# Shaping a nanobody against a ParD family antitoxin

The target was a ParD family antitoxin from a type II toxin-antitoxin system of a Chloroflexota bacterium. The site was a mostly helical surface where acidic side chains lay beside a nonpolar stretch rich in alanine and methionine.

Target sequence: MLEQPAIKALEVIANTLVGTGRYQTQTEAIRGIAIEQVNRKISLYESRVKRFEKKHRANFEIFGKRLRGRATIRQEDEWMEWEAALAMLAAWRNAKKAIEN

Starting nanobody: QVQLQESGGGLVQAGDSLRLSCAASGRISSISTMGWFRQAPGKEREFVAGIRWSSDRTHYADFVKGRFTISRDNVKNTVYLQMNSLKPEDTAVYYCAAYSYKGGGSTADVEVYWGQGTQVTVSS

Backbone model:
């Protein structure tokens, strides 16, 4: 349960966004704020994944197939870093779906 | 579906050790990697350690290398995180993650399953 001062702060920014014309209702403003933050995170991790794709000239599936059973320690480090980036991307995409439902 | 159950968190003093456990159940045959993330108050969840399910290969975030060790038990389908020399900065909720690889070339080629998290609090 959110504390009353935190709810009040959210109401103030949402009402300002409605009053200045960015959103039509307080509910839309609150959802919009949440979606904007989630989209920012999705873009961050999408960029990180794209850097791995460019670096290795492969998508994740192809990269993993190249390394299966024969990855060096350094290649395994890269593989797990890429997996961790995909995990964070998936988490934020799931958050977006939960907000939009 | 894969279910992950973490345990082993608690309140400890700086310098202490803790061992976290994460048991996997359900449709576990497609799991490729298991690992740990953590989320400190006011910060984003971050990778801590991972272990390739089919091998002994491990990877650690730079900030915990040397203090933490990830290991696994194939019979129990469980991974462990041994955390030594704990610091107040290690205070976080620790999440187990399991990565299931799907072929087919989609932009989201891995499915990730998360546990509920276990609190680790390190007092000074």
């Amino acid at each position: 349960m959110l504390e009353q001062p935190a709810i009040k702060a959210l109401e103030v920014i949402a009402n300002t966004l409605v009053g200045t014309g960015r959103y039509q209702t307080q509910t839309e403003a609150i959802r919009g704020i949440a979606i904007e933050q989630v989209n920012r995170k999705i873009s961050l991790y999408e960029s990180r994944v794209k850097r791995f794709e460019k670096k290795h000239r492969a998508n994740f599936e192809i990269f993993g197939k190249r390394l299966r059973g024969r990855a060096t320690i350094r290649q395994e480090d890269e593989w797990m870093e890429w997996e961790a980036a995909l995990a964070m991307l998936a988490a934020w995409r799931n958050a977006k779906k939960a907000i939009e439902n | 579906q894969v279910q992950l159950q973490e345990s082993g968190g608690g309140l400890v003093q700086a310098g202490d050790s803790l061992r976290l456990s994460c048991a996997a159940s359900g449709r576990i045959s497609s799991i490729s990697t298991m690992g740990w993330f953590r989320q400190a108050p006011g910060k984003e969840r971050e990778f801590v350690a991972g272990i390739r399910w089919s091998s002994d290969r491990t990877h650690y975030a730079d900030f915990v290398k040397g203090r933490f060790t990830i290991s696994r038990d194939n019979v129990k389908n469980t991974v462990y995180l041994q955390m030594n020399s704990l610091k107040p900065e290690d205070t976080a909720v620790y999440y187990c993650a399991a990565y299931s690889y799907k072929g087919g070339g989609s932009t989201a080629d891995v499915e990730v399953y998360w546990g509920q998290g276990t609190q680790v609090t390190v007092s000074s």

Residues are numbered sequentially along each chain, not by an antibody scheme. At the start, the binder's CDR2 faced the target's acidic E76, D77, E81 and E83. Framework residues covered target A84 and M88, while CDR3 reached F60, E61, L86 and A87. All structures and binding effects described here were computed, and none is an experimental result.

Each mutant was made from the current lead and compared with it, beginning with the starting nanobody.

## 1. Y99K

With Y99K in CDR3, computed binding went down sharply. The tyrosine had rested against target E83 and A87, and the lysine mutant could not be placed reliably on the target. A positive charge might seem suited to a spot near E83, but a flexible chain probably could not replace the ring's broad packing surface.

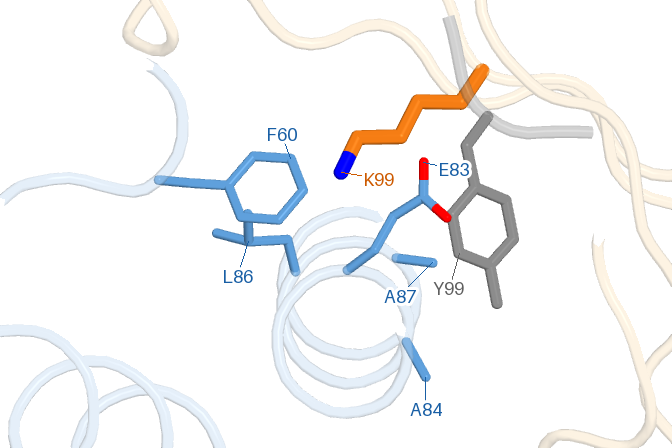
Y99K, with the old side chain in gray, the new one in orange, and target F60, E83, A84, L86 and A87 in blue. Here and below, any dashes link polar atoms that lie close in one sampled model; only those that persist from model to model count as bonds in the text.

## 2. G105Y

The CDR3 change G105Y was predicted to be harmless but brought no gain, so it was not kept. Glycine had hydrogen-bonded to target E61 through its backbone. Tyrosine retained a backbone bond, leaned on E61 and hydrogen-bonded to target R68, while binder Y101 gained packing on E83. Added contacts alone did not make a better design.

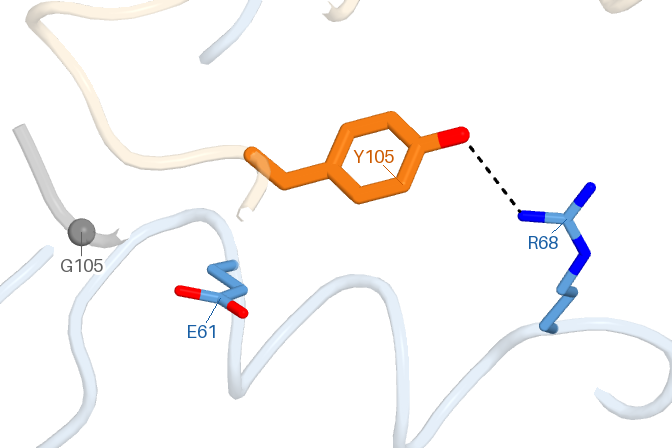
G105Y beside target E61 and R68, with the old binder superimposed on the new pose.

## 3. Y101K

Y101K, also in CDR3, was expected to give a weaker binder. The tyrosine had packed against target F60, and with lysine no dependable pose emerged. Losing the contact between aromatic rings may have contributed.

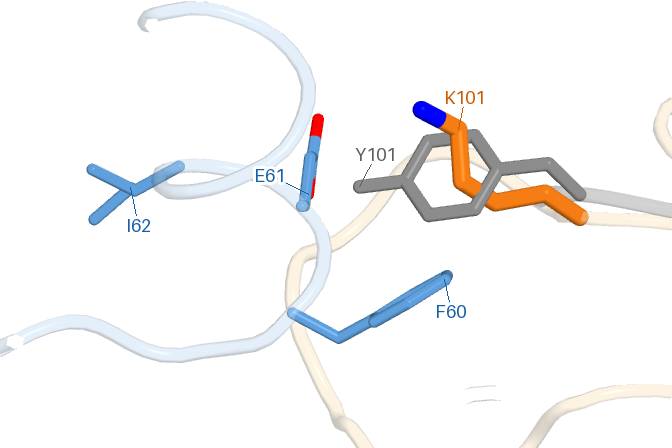
Y101K with target F60, E61 and I62.

## 4. R52M

R52M in CDR2 was predicted to be very harmful. Arginine had lain against target E76 and W79 and formed salt bridges with E76 and E83, whereas the mutant's placement was uncertain. Methionine offers a long chain without a charge, which suggests that packing alone was insufficient here.

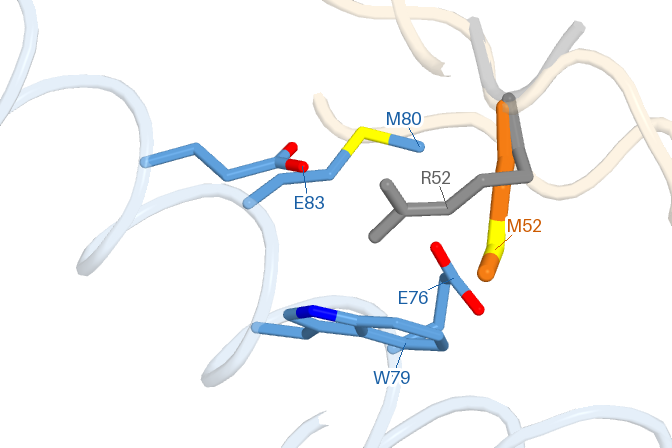
R52M overlaid on the earlier design's pose, with target E76, W79, M80 and E83.

## 5. Y101G

Computed binding fell steeply with Y101G. The change removed the CDR3 side chain that had met target F60, and no convincing bound arrangement was found. Glycine may also have loosened the loop, which could explain why it fared worse than lysine.

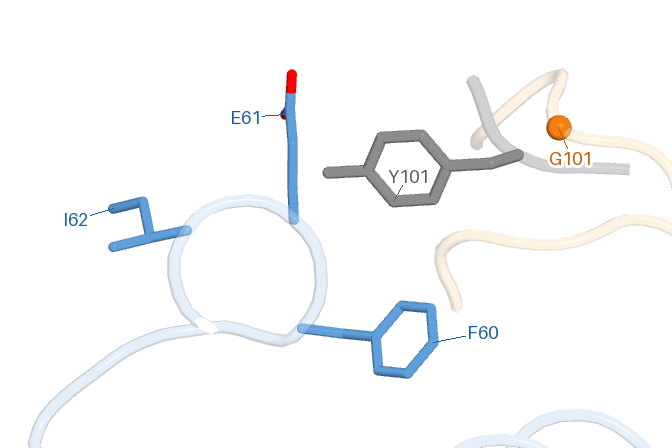
Y101G shown with target F60, E61 and I62.

## 6. T33V

The CDR1 mutant T33V was expected to be a stronger binder and became the current lead. Threonine had touched target E83 and hydrogen-bonded to it, while valine packed against M80 instead. Valine is similar in size but has a methyl group in place of the hydroxyl. A nonpolar group may have suited the surroundings of M80, and E83 still had binder R52 as a partner.

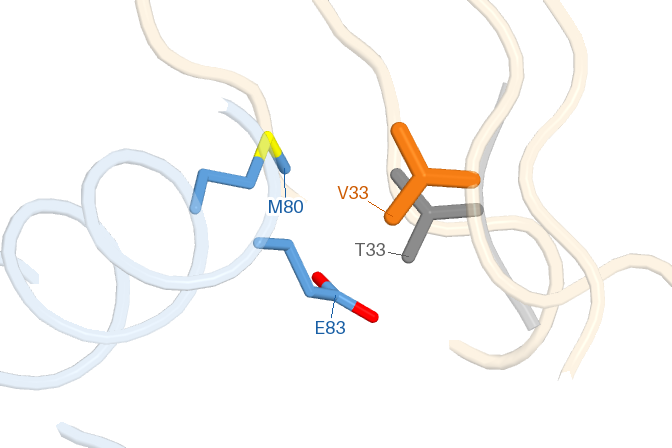
T33V next to target M80 and E83.

## 7. R52Q

On the lead carrying T33V, R52Q sent computed binding far down. Glutamine can donate hydrogen bonds but cannot reproduce arginine's salt bridges to target E76 and E83, and the mutant had no reliable pose. Polarity without charge or reach was apparently not enough.

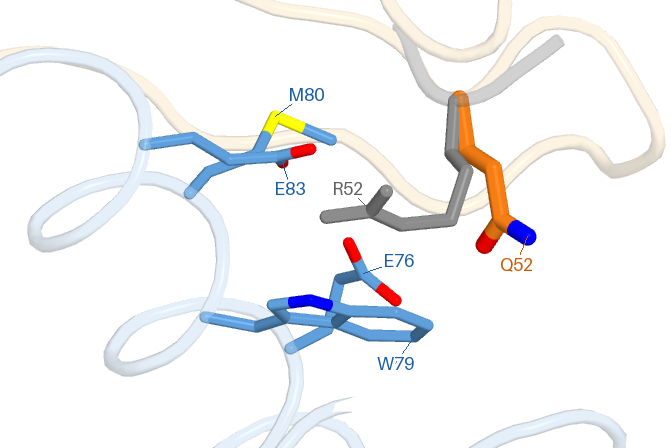
R52Q placed on the earlier design's pose, among target E76, W79, M80 and E83.

## 8. A108L

A108L in CDR3 left computed binding about level, and the lead was unchanged. Neither alanine nor leucine held a steady contact with the target, so the extra nonpolar bulk seemed to go unused. Packing of binder V33 on target M80 and of binder E44 on target K41 disappeared without evident cost.

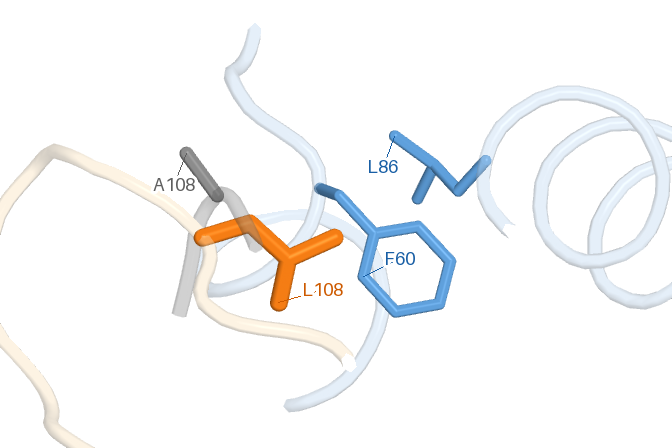
A108L with target F60 and L86.

## 9. H59R

H59R in CDR2 was predicted to be harmful. Histidine had hydrogen-bonded to target D77 and E81 while fitting against both and M80. Arginine formed salt bridges with the same acids, and CDR3 gained some packing. However, binder F37 lost target M88, and binder E44 lost its packing on K41 and its hydrogen bond to Y45. The longer side chain may have matched the charges at the expense of the framework's fit.

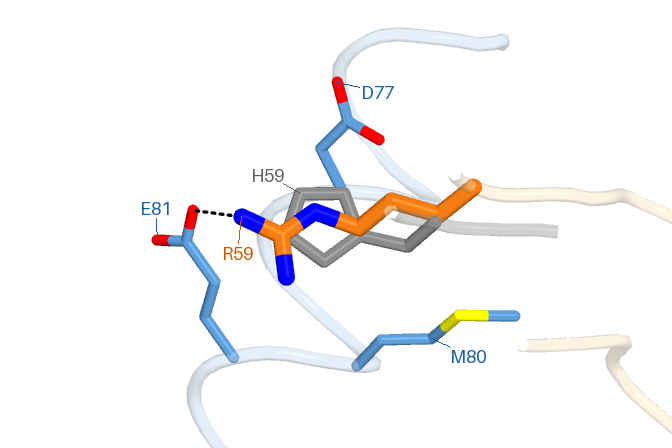
H59R beside target D77, M80 and E81.

## 10. R52D

The R52D mutant was expected to be a much weaker binder. It put a short, negative side chain where arginine had bridged target E76 and E83, and the complex could not be modelled with confidence. Charge repulsion probably compounded the loss of the salt bridges and of packing on W79.

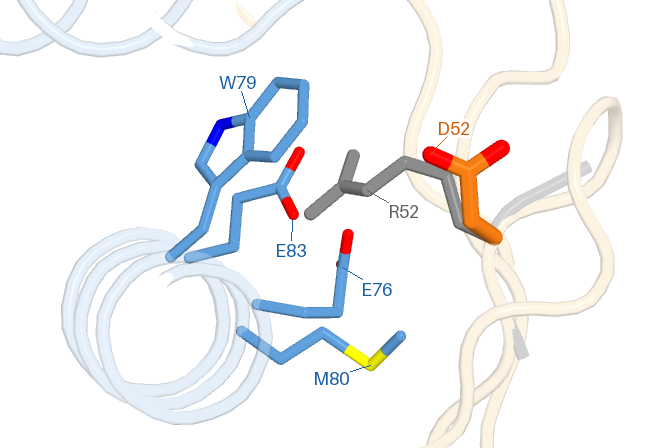
R52D superimposed on the earlier design's pose, with target E76, W79, M80 and E83.

## 11. Y101R

Y101R lowered computed binding. In the current lead, the tyrosine both packed against target F60 and hydrogen-bonded to E83. Arginine found no lasting contact despite the nearby acid, and binder V33 and E44 lost their packing on M80 and K41, respectively. Opposite charge seemed a poor substitute for the tyrosine's fit.

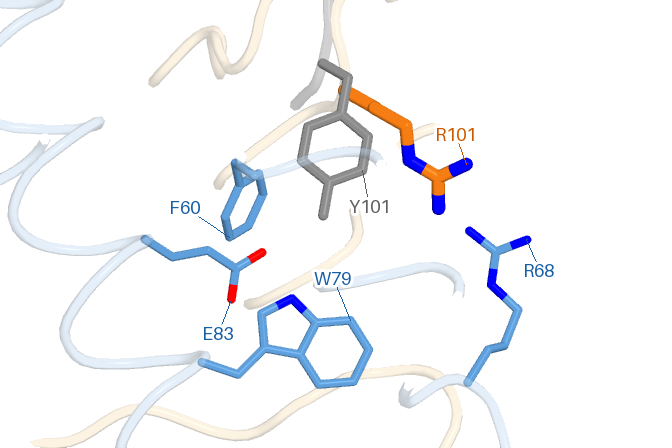
Y101R with target F60, R68, W79 and E83.

## 12. A108G

A108G was predicted to be harmless, though not helpful, and was not carried forward. Alanine had no stable target contact, and glycine only grazed target L86. The contact between binder V33 and target M80 was lost again. In this lead, position 108 tolerated both a larger and a smaller residue.

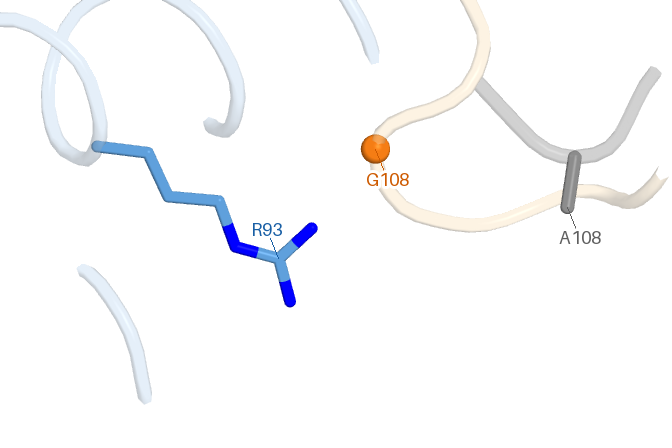
A108G and target R93, with the old binder overlaid on the new pose.

## 13. D109T

Computed binding went up with the CDR3 change D109T, making T33V/D109T the current lead. Neither aspartate nor threonine touched the target consistently. The neighbouring binder A108 now rested on target E61, while V33 lost its contact with M80. Removing a negative charge near an acidic site may have helped, or the loop may have settled differently, but the contacts did not establish the cause.

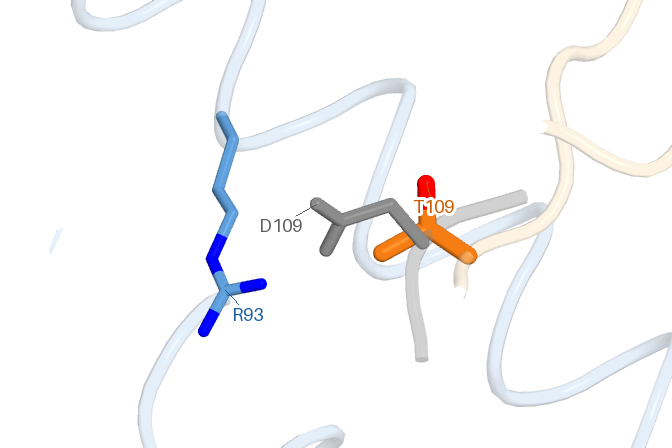
D109T shown with target R93.

## 14. I51G

I51G in CDR2 was predicted to be helpful, and the current lead became T33V/I51G/D109T. The position only brushed target M80 before and after. Elsewhere, binder R57 gained packing on target I73, V110 met A87, and E111 hydrogen-bonded to N94, although E44 lost its packing on K41. Removing the bulky side chain may have let the binder settle more favorably across the site.

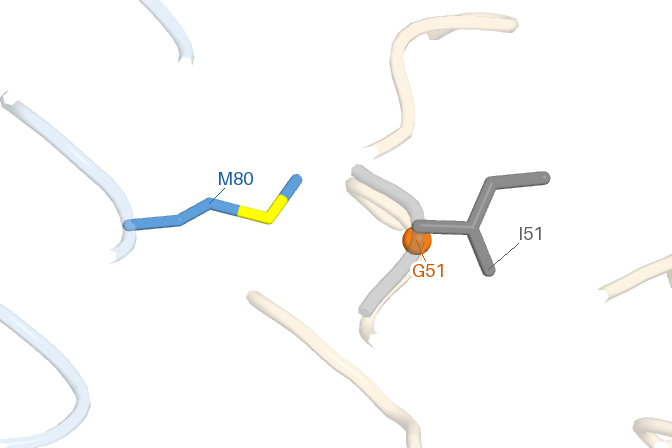
I51G near target M80.

## 15. S106G

The CDR3 mutant S106G was expected to be a weaker binder. Serine had made only glancing contact with target N59, and glycine formed a backbone hydrogen bond to it. Yet binder V110 came away from target F60 and A87, and E111 lost its bond to N94. A more flexible loop may have held those residues in place less well.

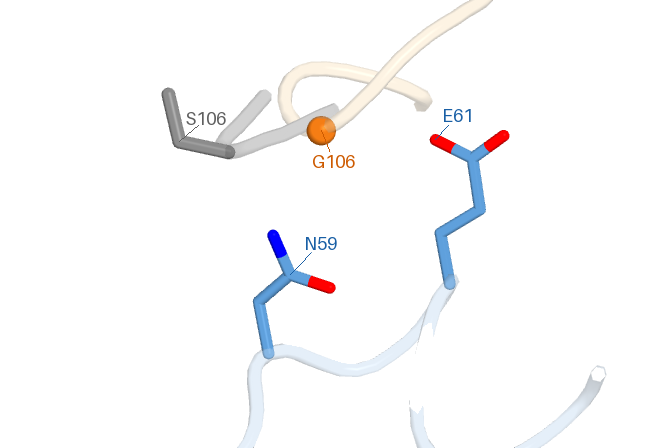
S106G beside target N59 and E61.

## 16. G103R

G103R in CDR3 caused a large drop in computed binding. Neither residue engaged the target steadily, but binder V110 lost target A87 and E111 lost N94. Similar losses had accompanied the milder S106G result, so they did not explain the size of this one. The loop may have needed a backbone shape that glycine adopts most easily.

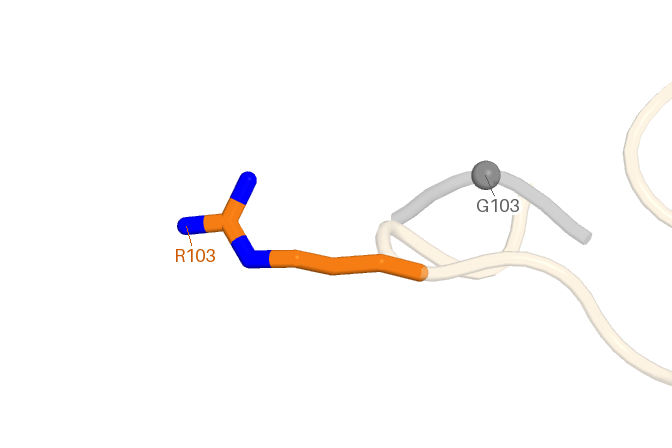
G103R, with no target residue near enough to be drawn.

## 17. A108N

A108N was predicted to be harmful. Alanine by now packed against target E61, whereas asparagine lay against N59 and hydrogen-bonded to the backbone of F60. Binder Y101 lost its contacts with F60 and E83, and G105 lost its bond to E61, although E44 and R52 gained packing. The new polar contact may have pulled CDR3 out of position. The harmless leucine and glycine changes were made on an earlier lead, so they were not directly comparable.

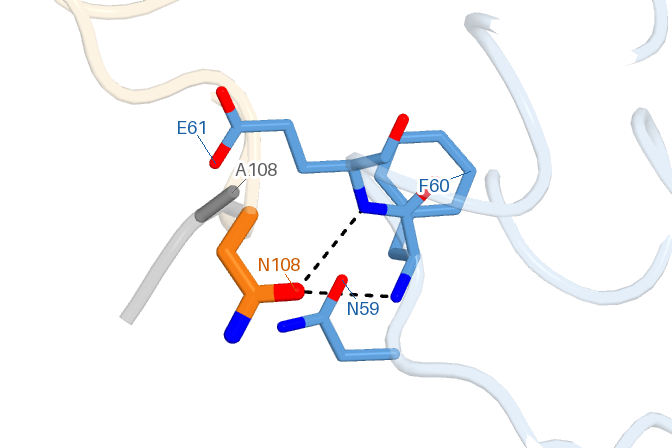
A108N with target N59, F60 and E61.

## 18. R52V

R52V was expected to yield a far weaker binder. Valine kept none of arginine's contacts with target E76, W79 and E83, and the nanobody took up a different pose. Together with the methionine, glutamine and aspartate mutants, this suggested that a long, positive side chain here anchored the binding orientation.

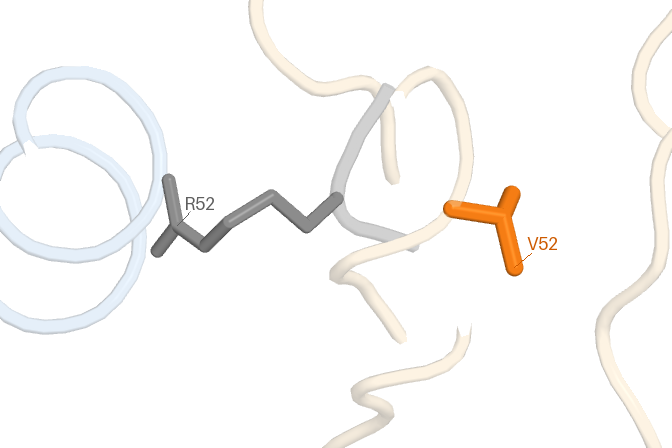
R52V, with the old binder superimposed on the new pose and no target residue close enough to show.

## 19. Y101H

With Y101H, computed binding went down greatly. Like tyrosine, histidine packed against target F60 and hydrogen-bonded to E83. Binder E111 lost its bond to N94, while E44 and R52 gained packing on K41 and M80, respectively. These small shifts did not account for so large a penalty, and keeping the same partners was evidently no guarantee of an equivalent fit.

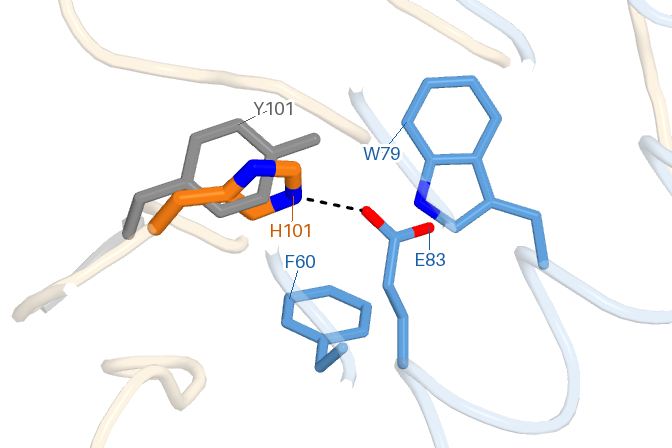
Y101H beside target F60, W79 and E83.

## The final design

The best design was T33V/I51G/D109T. It was expected to be a much stronger binder than the starting nanobody, and its interface was modelled with confidence.

Final sequence: QVQLQESGGGLVQAGDSLRLSCAASGRISSISVMGWFRQAPGKEREFVAGGRWSSDRTHYADFVKGRFTISRDNVKNTVYLQMNSLKPEDTAVYYCAAYSYKGGGSTATVEVYWGQGTQVTVSS

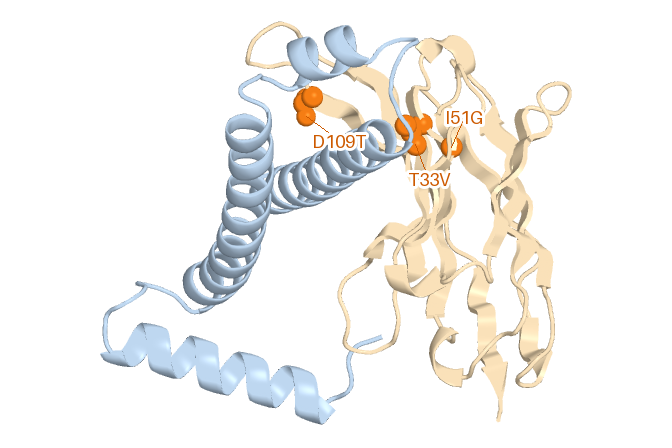
The final complex, with the target in pale blue, the binder in pale orange and the changes T33V/I51G/D109T as orange spheres.

## What this target wants from a binder

At the acidic patch, the predictions favored arginine at binder position 52, bridging target E76 and E83 and lying against W79. They preferred histidine to arginine at 59, facing D77 and E81. In CDR3 they favored tyrosine at 99, over target E83, A84 and A87, and at 101, where it met F60 and E83.

In the final model, binder F37, F47, V110 and V112 covered the target's nonpolar stretch from A84 to M88. Binder E44 made polar contacts with target K41, Y45 and W92, as did R57 with the A71 backbone and E111 with N94. These positions were never varied, so their ideal side chains remain unknown.

The predicted gains came from positions with little direct contact: a small nonpolar valine at 33, glycine at 51 and an uncharged threonine at 109. The predictions also favored keeping binder G103, S106 and A108 in the final design, probably to preserve the shape of CDR3. They argued against replacing R52, Y99 or Y101, against adding lysine or arginine merely because the site is acidic, and against gaining a local hydrogen bond or salt bridge at the cost of contacts elsewhere.